Side-chain replacements in a nanobody modelled against an Eggerthellaceae ABM domain-containing protein

The starting design was a 113-residue nanobody (VHH) that rested, through all three CDRs and part of its framework, against helices, strands and a loop of an ABM domain-containing protein from Eggerthellaceae. All structures and changes in binding described here were predicted by computation, not measured.

Target sequence (possibly one domain of the protein): MIKVVANHVVLESRIDEFLEAGRQMIEASSNDVGNVHYTLNKNVQRGNEFAIIEMWESQEALAAHMESDHFKKYAPLMGSMLVEEPAIDVYEEV

Starting nanobody: DVQLQASGGGSVQAGGSLRLSCVASQNISRFWYMGWYRQVPGSQRERVALILFDNPTYAGSVEGRFTISRDNAKNSIYLQMNNLKPEDSAVYYCRALGLRDYWGQGTQVTVSS

Co-folded model of the target and the binder:
């Protein structure tokens, strides 16, 4: 079980556009084979920070997601609206 | 594990050019992003250029002078550095972010006046 937290610091002027692209990414990615969880979450202390929180059955499922058409469409779009590169952490349950 | 091998550094006069290469030991399509950072002694590493998904991005101080590119078949990224300035002198590190945060050993760039 692979857990991913991808934090995005979004340009304040682009938040609504980022959230719309994110909604489409979430909808498509939730249907990917081996996806257990895929949500977009607002940081309650810093209103321009949003984390995608993901759970995947395997590294192979995550790799296939990154090759998907929706990832290739929406990841670059969402990435174009950021102050800086996303901070992405990968966890395994202990 | 992933290994990143950076090369192409050296000494050059101001106005000159260098091309850095970074070769990964596995398929680079498995990374969320790859790119170049640089560090002078006593400072934090700073972003120079990244390929964020498919989008090249640049620090303002290098935009228009540096070009990042990717060759998936060779598992490599490159940094073409033109019109080099003394303030570009630093150790340049290749980074790839995937399941882990991978960094190369760095390659020294020295630009003299």
């Amino acid at each position: 079980m692979i857990k991913v937290v991808a934090n995005h610091v979004v340009l304040e002027s682009r938040i609504d556009e980022f959230l719309e692209a994110g909604r489409q990414m979430i909808e498509a990615s939730s249907n990917d084979v081996g996806n257990v969880h895929y949500t977009l979450n607002k940081n309650v202390q810093r209103g321009n920070e949003f984390a995608i929180i993901e759970m995947w059955e395997s590294q192979e499922a995550l790799a296939a997601h990154m090759e998907s058409d929706h990832f290739k469409k929406y990841a670059p779009l969402m990435g174009s609206m950021l102050v800086e590169e996303p901070a992405i952490d990968v966890y395994e349950e202990v | 594990d992933v290994q990143l091998q950076a090369s192409g550094g050296g000494s050059v006069q101001a106005g000159g050019s260098l091309r850095l290469s970074c070769v990964a030991s596995q398929n680079i399509s498995r990374f969320w992003y790859m790119g170049w950072y640089r560090q002078v002694p006593g400072s934090q590493r700073e972003r120079v250029a990244l390929i964020l998904f498919d989008n090249p991005t640049y620090a303002g101080s290098v935009e228009g002078r540096f070009t990042i590119s990717r060759d998936n078949a060779k598992n490599s990224i490159y940094l073409q550095m033109n019109n080099l300035k003394p303030e570009d002198s630093a150790v340049y590190y290749c980074r790839a972010l995937g399941l882990r945060d991978y960094w190369g050993q760095g390659t020294q760039v020295t630009v003299s006046s």

Residues were numbered sequentially along each chain, not by an antibody scheme. In CDR1, Trp32 lay against a hydrophobic patch formed by the target's strand residues Val4, Ile88 and Val90 and helix residues Leu62 and Met66, while Ser29 hydrogen-bonded to target Glu67. The target's loop residue Glu85 formed salt bridges with the nanobody's Arg47 and Arg95, hydrogen-bonded to its Tyr37, and touched its Tyr33 and Leu50. CDR2 covered the target helix around Pro76, and in CDR3, Leu97 and Leu99 met target Ile88 and Gln59, respectively. In each round, a script made replacements in the current lead, initially this design, and the variant was compared with that lead.

Round 1. The replacements p.Ser29Phe + p.Phe31Val + p.Trp32Leu made predicted binding far weaker, and the variant could not be placed reliably on the target. These CDR1 changes removed the hydroxyl that had bonded to target Glu67, shrank a residue that had only grazed target Met66, and exchanged the broad indole on the hydrophobic patch for a smaller side chain. Their separate effects could not be told apart.

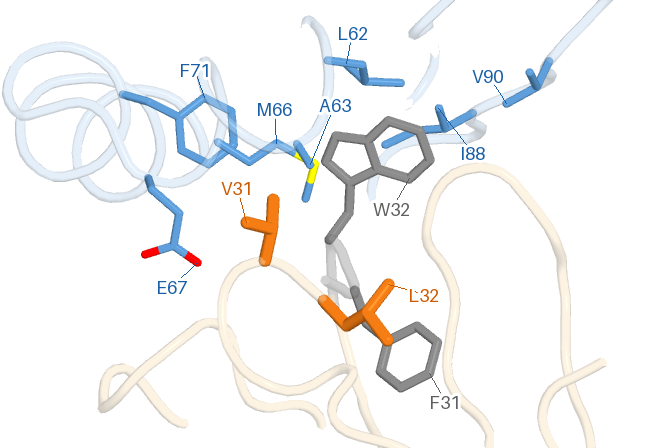
The p.Trp32Leu and p.Phe31Val sites near target Leu62, Met66 and Ile88, with the variant laid onto the earlier pose; in close-ups, old side chains are gray, new ones orange and target residues blue. Throughout, dashed lines are the polar contacts of just the one model drawn; the text counts only contacts that most of the models share.

Round 2. With p.Phe53Asn, in CDR2, predicted binding was much weaker, and no dependable binding position emerged. The phenyl ring had lain against the target's helical Phe71, Ala75, Pro76 and Gly79. A short polar side chain was probably unable to reach across enough of this largely nonpolar surface.

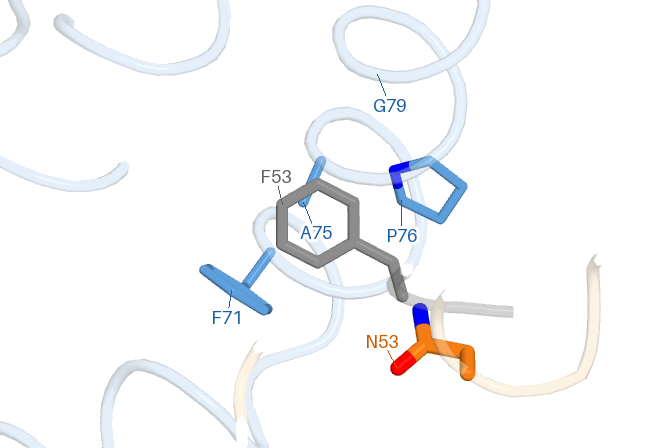
The p.Phe53Asn replacement, overlaid on the earlier pose, beside target Phe71, Ala75, Pro76 and Gly79.

Round 3. Predicted binding fell sharply with p.Trp32Asp, which left the complex without a trustworthy arrangement. Tryptophan had bridged the strand and helix sides of the target's hydrophobic patch. Aspartate offers little nonpolar surface, and burying its charge among valine, leucine and methionine side chains would be expected to be costly.

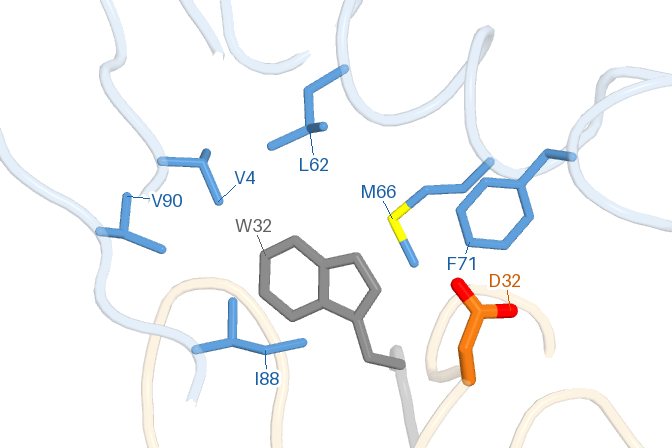
The p.Trp32Asp replacement, overlaid on the earlier pose, with target Val4, Leu62, Met66, Ile88 and Val90.

Round 4. The combination p.Tyr33Asn + p.Asn55Gln + p.Leu97Val gave far weaker predicted binding and an uncertain placement. In the lead, Tyr33 had rested on target Glu85 and Pro86 and hydrogen-bonded to the Pro86 backbone, Asn55 had bonded to the backbone of target Pro76, and Leu97 had touched target Ile88. Altered side-chain length could have disturbed any of these contacts.

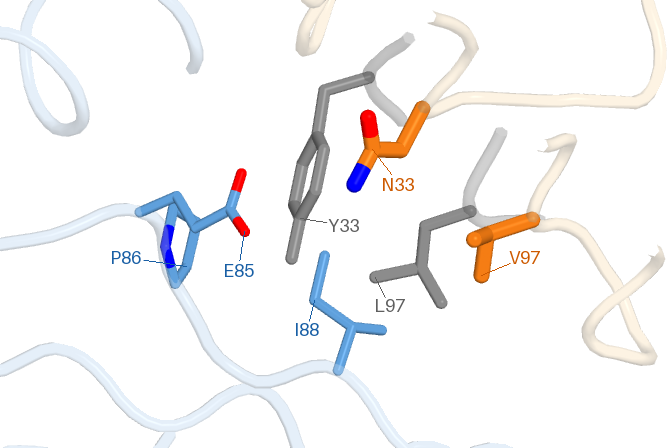
The p.Tyr33Asn and p.Leu97Val sites with target Glu85, Pro86 and Ile88.

Round 5. For p.Trp32Phe + p.Phe53Ile + p.Asp54Thr, predicted binding was again far weaker, with no reliable model of the complex. Positions 32 and 53 stayed hydrophobic but became smaller, which may have reduced coverage of the target's patch and the helix around Pro76. Asp54 had made no persistent target contact, although its replacement could also have contributed.

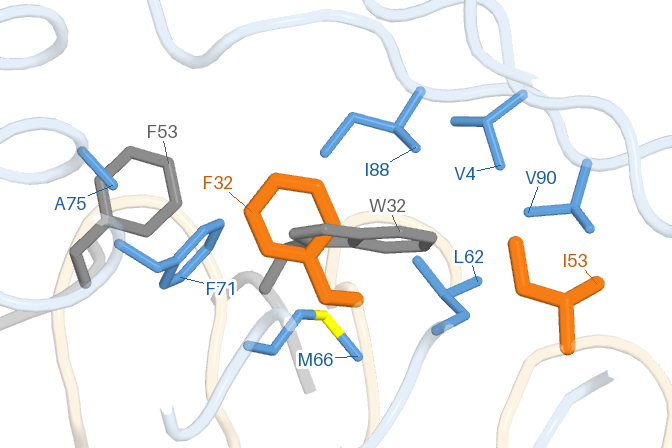
The p.Trp32Phe and p.Phe53Ile sites among target Leu62, Met66, Phe71, Ala75 and Ile88.

Round 6. On its own, p.Asp54Ser greatly weakened predicted binding, and the nanobody's position became indeterminate. The contacts did not explain this, since Asp54 had no lasting partner on the target. The aspartate may have helped to shape CDR2, where both of its neighbours did touch the target.

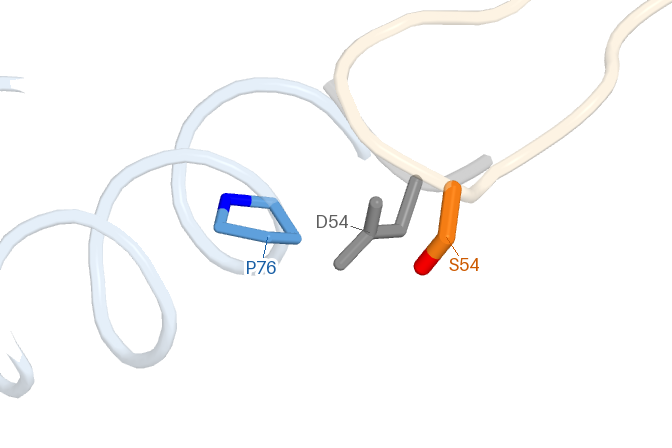
The p.Asp54Ser replacement, overlaid on the earlier pose, near target Pro76.

Round 7. The variant p.Leu50Lys + p.Leu52Pro + p.Leu99Phe had weaker predicted binding than the current lead. Lys50 gained a salt bridge to target Glu85, and Phe99 extended beyond target Gln59 to Ile2, Val90 and Glu92. However, Glu85 lost its bonds to the nanobody's Tyr37 and Arg47. Pro52 touched Glu85 in place of target Gly79 and Pro86, and the nanobody's Phe53 also left Gly79. The new contacts apparently did not compensate for those lost.

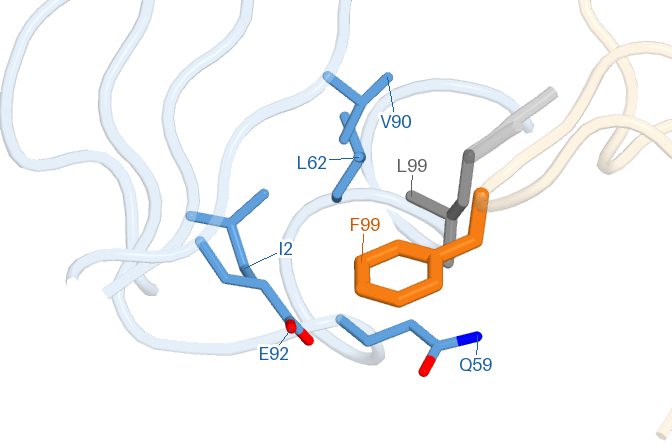
The p.Leu99Phe site with target Ile2, Gln59, Val90 and Glu92.

Round 8. Much weaker predicted binding followed p.Leu50Arg, and no credible binding position was found. Leu50, in CDR2, had lain against target Glu85, which was already paired with the nanobody's Arg47 and Arg95. Another long cation may have crowded this arrangement, a reading consistent with the bonds lost in the Lys50 variant.

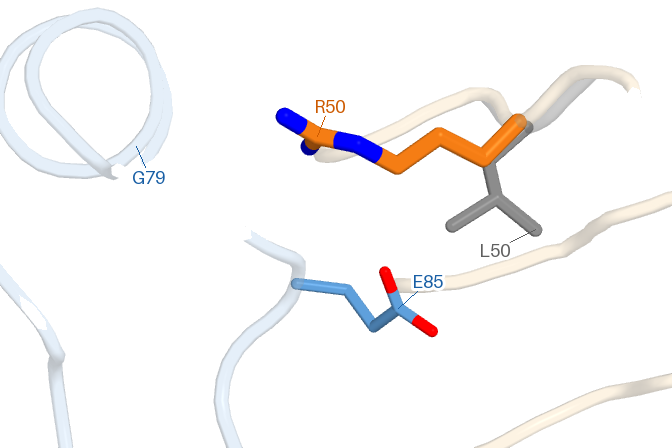
The p.Leu50Arg replacement, overlaid on the earlier pose, with target Gly79 and Glu85.

Round 9. The single replacement p.Ser29Asn left predicted binding far weaker and the placement unresolved. Ser29 had hydrogen-bonded to Glu67 on a target helix. Asparagine can also donate hydrogen bonds, but its larger amide may not have suited the spacing that served the hydroxyl.

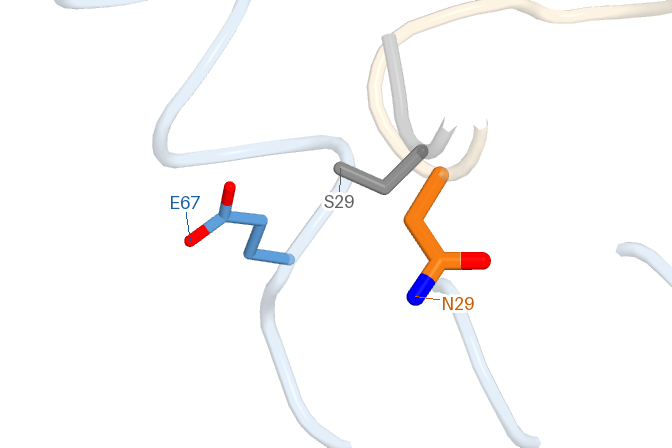
The p.Ser29Asn site and target Glu67.

Round 10. Together, p.Phe31Met + p.Asn55Tyr + p.Leu97Val weakened predicted binding greatly, and the modelled complex was unreliable. Phe31 had only brushed target Met66. A bulky ring replaced the amide that had bonded to the backbone of target Pro76, and the side chain facing target Ile88 was shortened. Crowding or lost reach was plausible, but no replacement could be singled out.

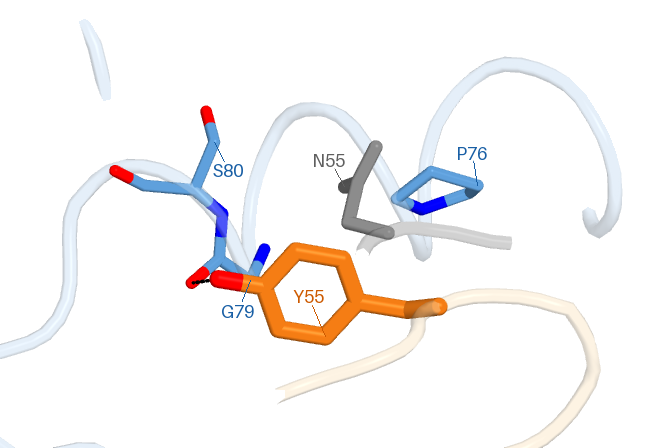
The p.Asn55Tyr site beside target Pro76, Gly79 and Ser80.

Round 11. Predicted binding was weaker with p.Ser29Arg + p.Trp32Ser + p.Asn55Gln, and the nanobody sat differently on the target. Arg29 found no stable partner in place of target Glu67, and Ser32 only skimmed Met66 of the hydrophobic patch. Gln55 had left the target's Pro76 backbone and lightly touched target Gln59. The original orientation seemed to depend on at least some of the lost contacts.

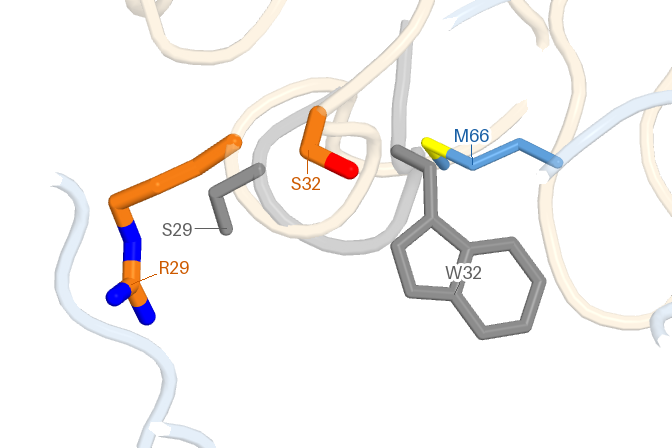
The p.Trp32Ser and p.Ser29Arg sites near target Met66, with the old binder laid onto the new pose.

Round 12. With p.Arg30Gln + p.Leu52Ile + p.Phe53Gln, predicted binding was stronger, and this variant became the current lead. Position 30 remained peripheral, brushing target Met66 but no longer Ala63. Ile52 gave up target Pro86, kept Gly79, and took over Ala75 and Pro76, which Phe53 had covered. Gln53 lay along target Lys72 and Pro76, and the nanobody's Trp32 now also reached target Phe71. An aromatic ring at 53 was therefore dispensable in this setting, perhaps because glutamine reaches farther than asparagine and Ile52 covered the nonpolar helix face. No individual replacement could be credited.

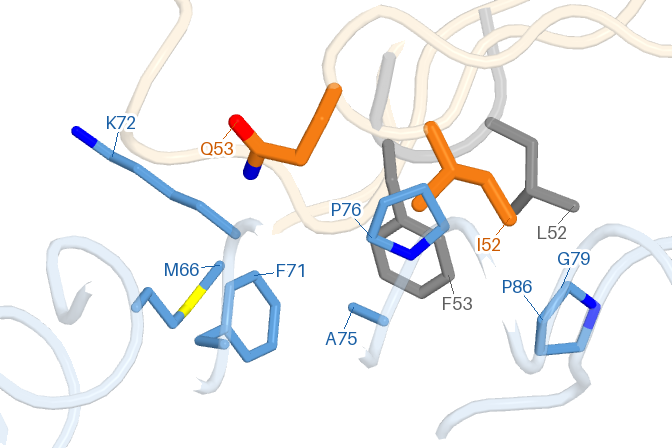
The p.Phe53Gln and p.Leu52Ile sites along target Lys72, Ala75, Pro76 and Gly79.

Round 13. Relative to the new lead, p.Trp32Phe + p.Asp54Thr + p.Leu99Ile showed far weaker predicted binding. Phe32 kept target Met66 and Ile88 but lost Val4, Leu62, Phe71 and Val90. Ile99 retained target Gln59 and exchanged Val90 for Leu62, while Thr54, like the aspartate, had no consistent contact. Poorer coverage of the patch was a likely contributor, although round 6 had shown that position 54 could matter too.

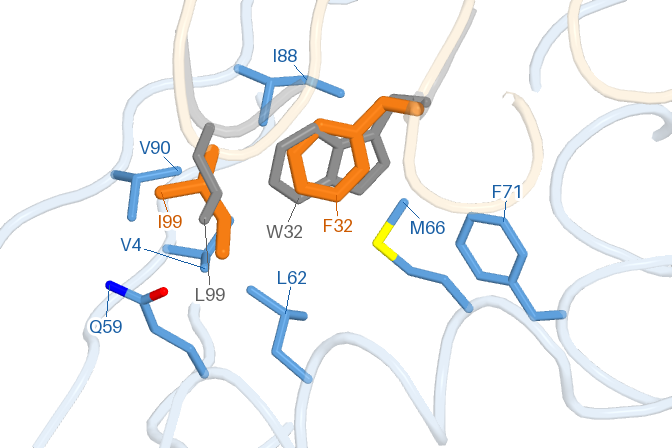
The p.Trp32Phe and p.Leu99Ile sites with target Val4, Gln59, Leu62, Met66, Ile88 and Val90.

Round 14. The replacement p.Leu97Gln strengthened predicted binding and was carried forward. This CDR3 residue rested against Ile88 on a target strand both before and after, so the contacts did not account for the gain. Glutamine may have kept the nonpolar contact through its methylene groups while presenting a more suitable polar end to solvent.

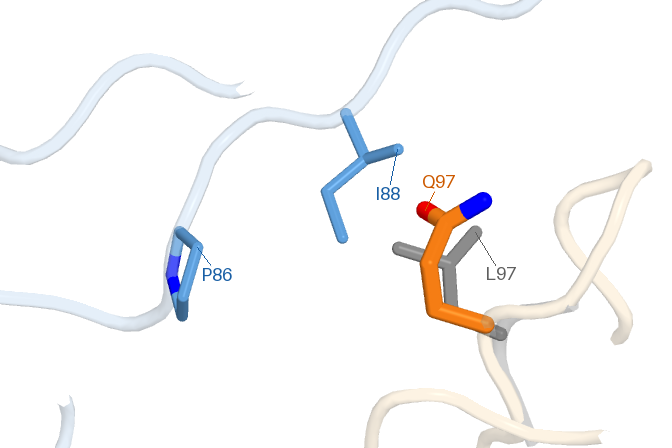
The p.Leu97Gln site with target Pro86 and Ile88.

Round 15. Stronger predicted binding resulted from p.Asn55Gly, which was added to the current lead. Asn55 had leaned on target Pro76 and hydrogen-bonded to its backbone, whereas Gly55 made only glancing contact. Losing these interactions did not explain the improvement. Glycine tolerates backbone angles unfavourable for other residues and may have eased the CDR2 turn.

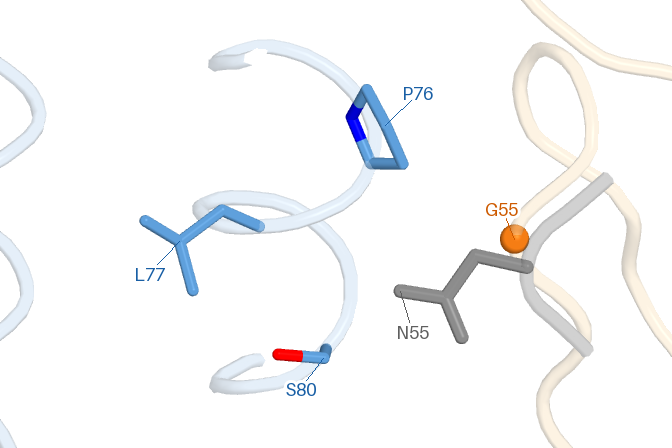
The p.Asn55Gly site beside target Pro76, Leu77 and Ser80.

Round 16. After p.Leu99Met, predicted binding was essentially unchanged, and Leu99 was retained. Methionine preserved the CDR3 contacts with target Gln59 and Val90 and also reached Ile2. The site appeared to accept either hydrophobic side chain, with no evident benefit from the extra reach.

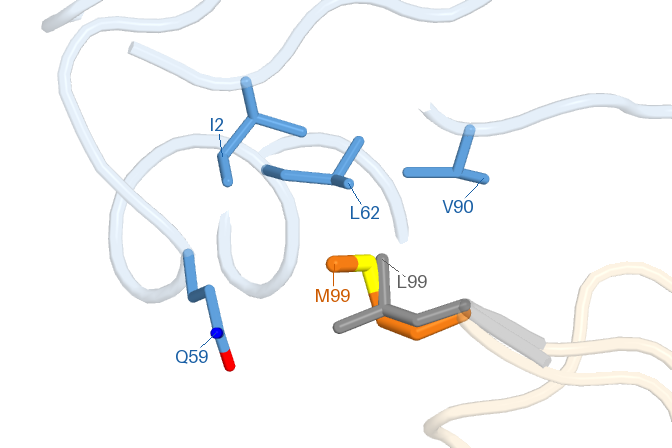
The p.Leu99Met site with target Ile2, Gln59 and Val90.

Round 17. Predicted binding became far weaker with p.Gln30Glu + p.Tyr33Phe + p.Gln53Ile, and the variant had no well-defined position. Tyr33 had lain against target Glu85, Pro86 and Ile88, and phenylalanine lacks its hydroxyl, the probable donor to the Pro86 backbone. Position 30 gained a negative charge near target Met66, and a branched side chain replaced the glutamine that had run along target Phe71, Lys72 and Pro76. Any of these could have been responsible.

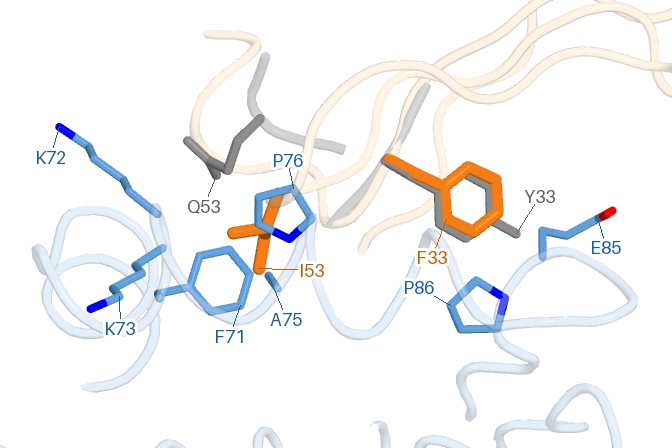
The p.Gln53Ile and p.Tyr33Phe sites, overlaid on the earlier pose, with target Phe71, Lys72, Pro76, Glu85 and Pro86.

Round 18. The set p.Ser29Gly + p.Phe31Leu + p.Ile52Ser markedly weakened predicted binding, leaving no convincing placement. It removed the hydroxyl bonded to target Glu67, altered the marginal contact with target Met66, and stripped away the nonpolar bulk covering target Ala75, Pro76 and Gly79. The losses at 29 and 52 seemed the likelier causes, but neither was tested alone.

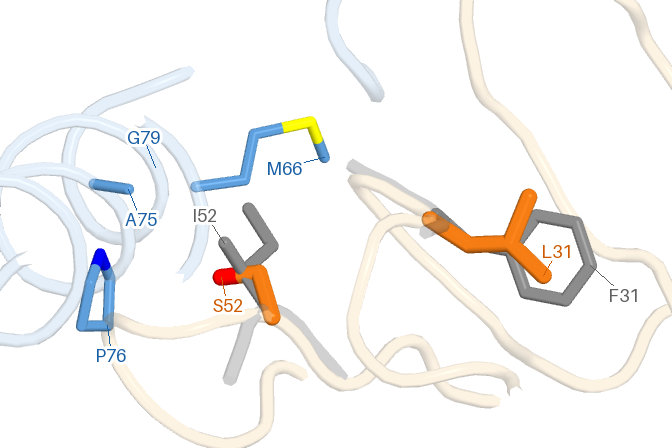
The p.Ile52Ser and p.Phe31Leu sites, overlaid on the earlier pose, with target Met66, Ala75, Pro76 and Gly79.

Round 19. With p.Trp32Tyr, predicted binding was weaker, and tryptophan was kept. Tyr32 still touched target Met66, Phe71 and Ile88 but no longer Val4, Leu62 or Val90. This isolated change suggested that aromatic character was not enough, and that the larger indole was needed to span the patch.

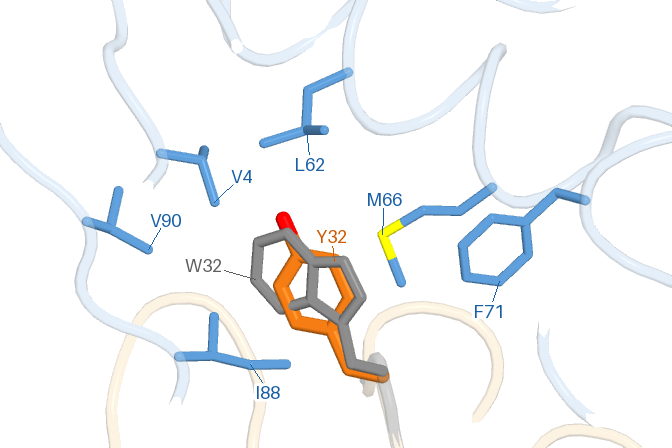
The p.Trp32Tyr site among target Val4, Leu62, Met66, Phe71, Ile88 and Val90.

The best design overall was the lead from round 15, carrying p.Arg30Gln + p.Leu52Ile + p.Phe53Gln + p.Asn55Gly + p.Leu97Gln. Its interface was modelled with confidence, and its predicted binding was far stronger than that of the starting design.

Final nanobody: DVQLQASGGGSVQAGGSLRLSCVASQNISQFWYMGWYRQVPGSQRERVALIIQDGPTYAGSVEGRFTISRDNAKNSIYLQMNNLKPEDSAVYYCRAQGLRDYWGQGTQVTVSS

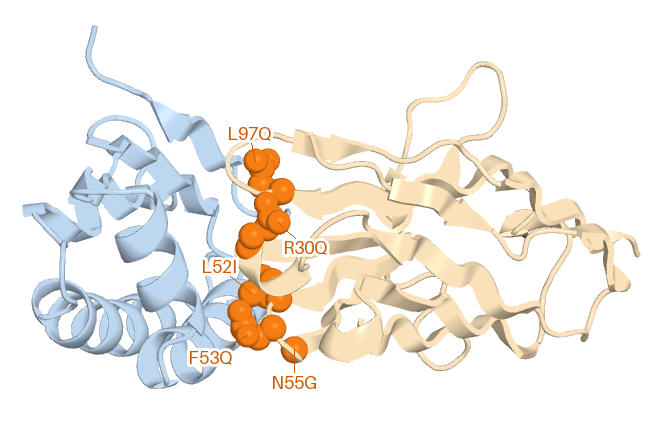
The whole final complex, with the target pale blue, the nanobody pale orange, and side chains that differ from the start as orange spheres.

The predictions favoured a binder that filled the target's patch of Val4, Leu62, Met66, Phe71, Ile88 and Val90 with tryptophan at position 32. Every variant with a smaller residue there fared worse. They also favoured keeping Ser29 opposite target Glu67, Tyr33 bonded to the target's Pro86 backbone, and Tyr37, Leu50 and Arg95 around target Glu85, although Tyr37 and Arg95 were never varied. The target helix from Phe71 to Gly79 was best matched by nonpolar Ile52 beside the longer amide Gln53, introduced together with Gln30, and by glycine at 55. In CDR3, glutamine at 97 suited target Ile88, and either leucine or methionine at 99 suited target Gln59 and Val90. The predictions argued against an additional positive charge at 50, asparagine at 29 or 53, and replacing Asp54 merely because it did not touch the target.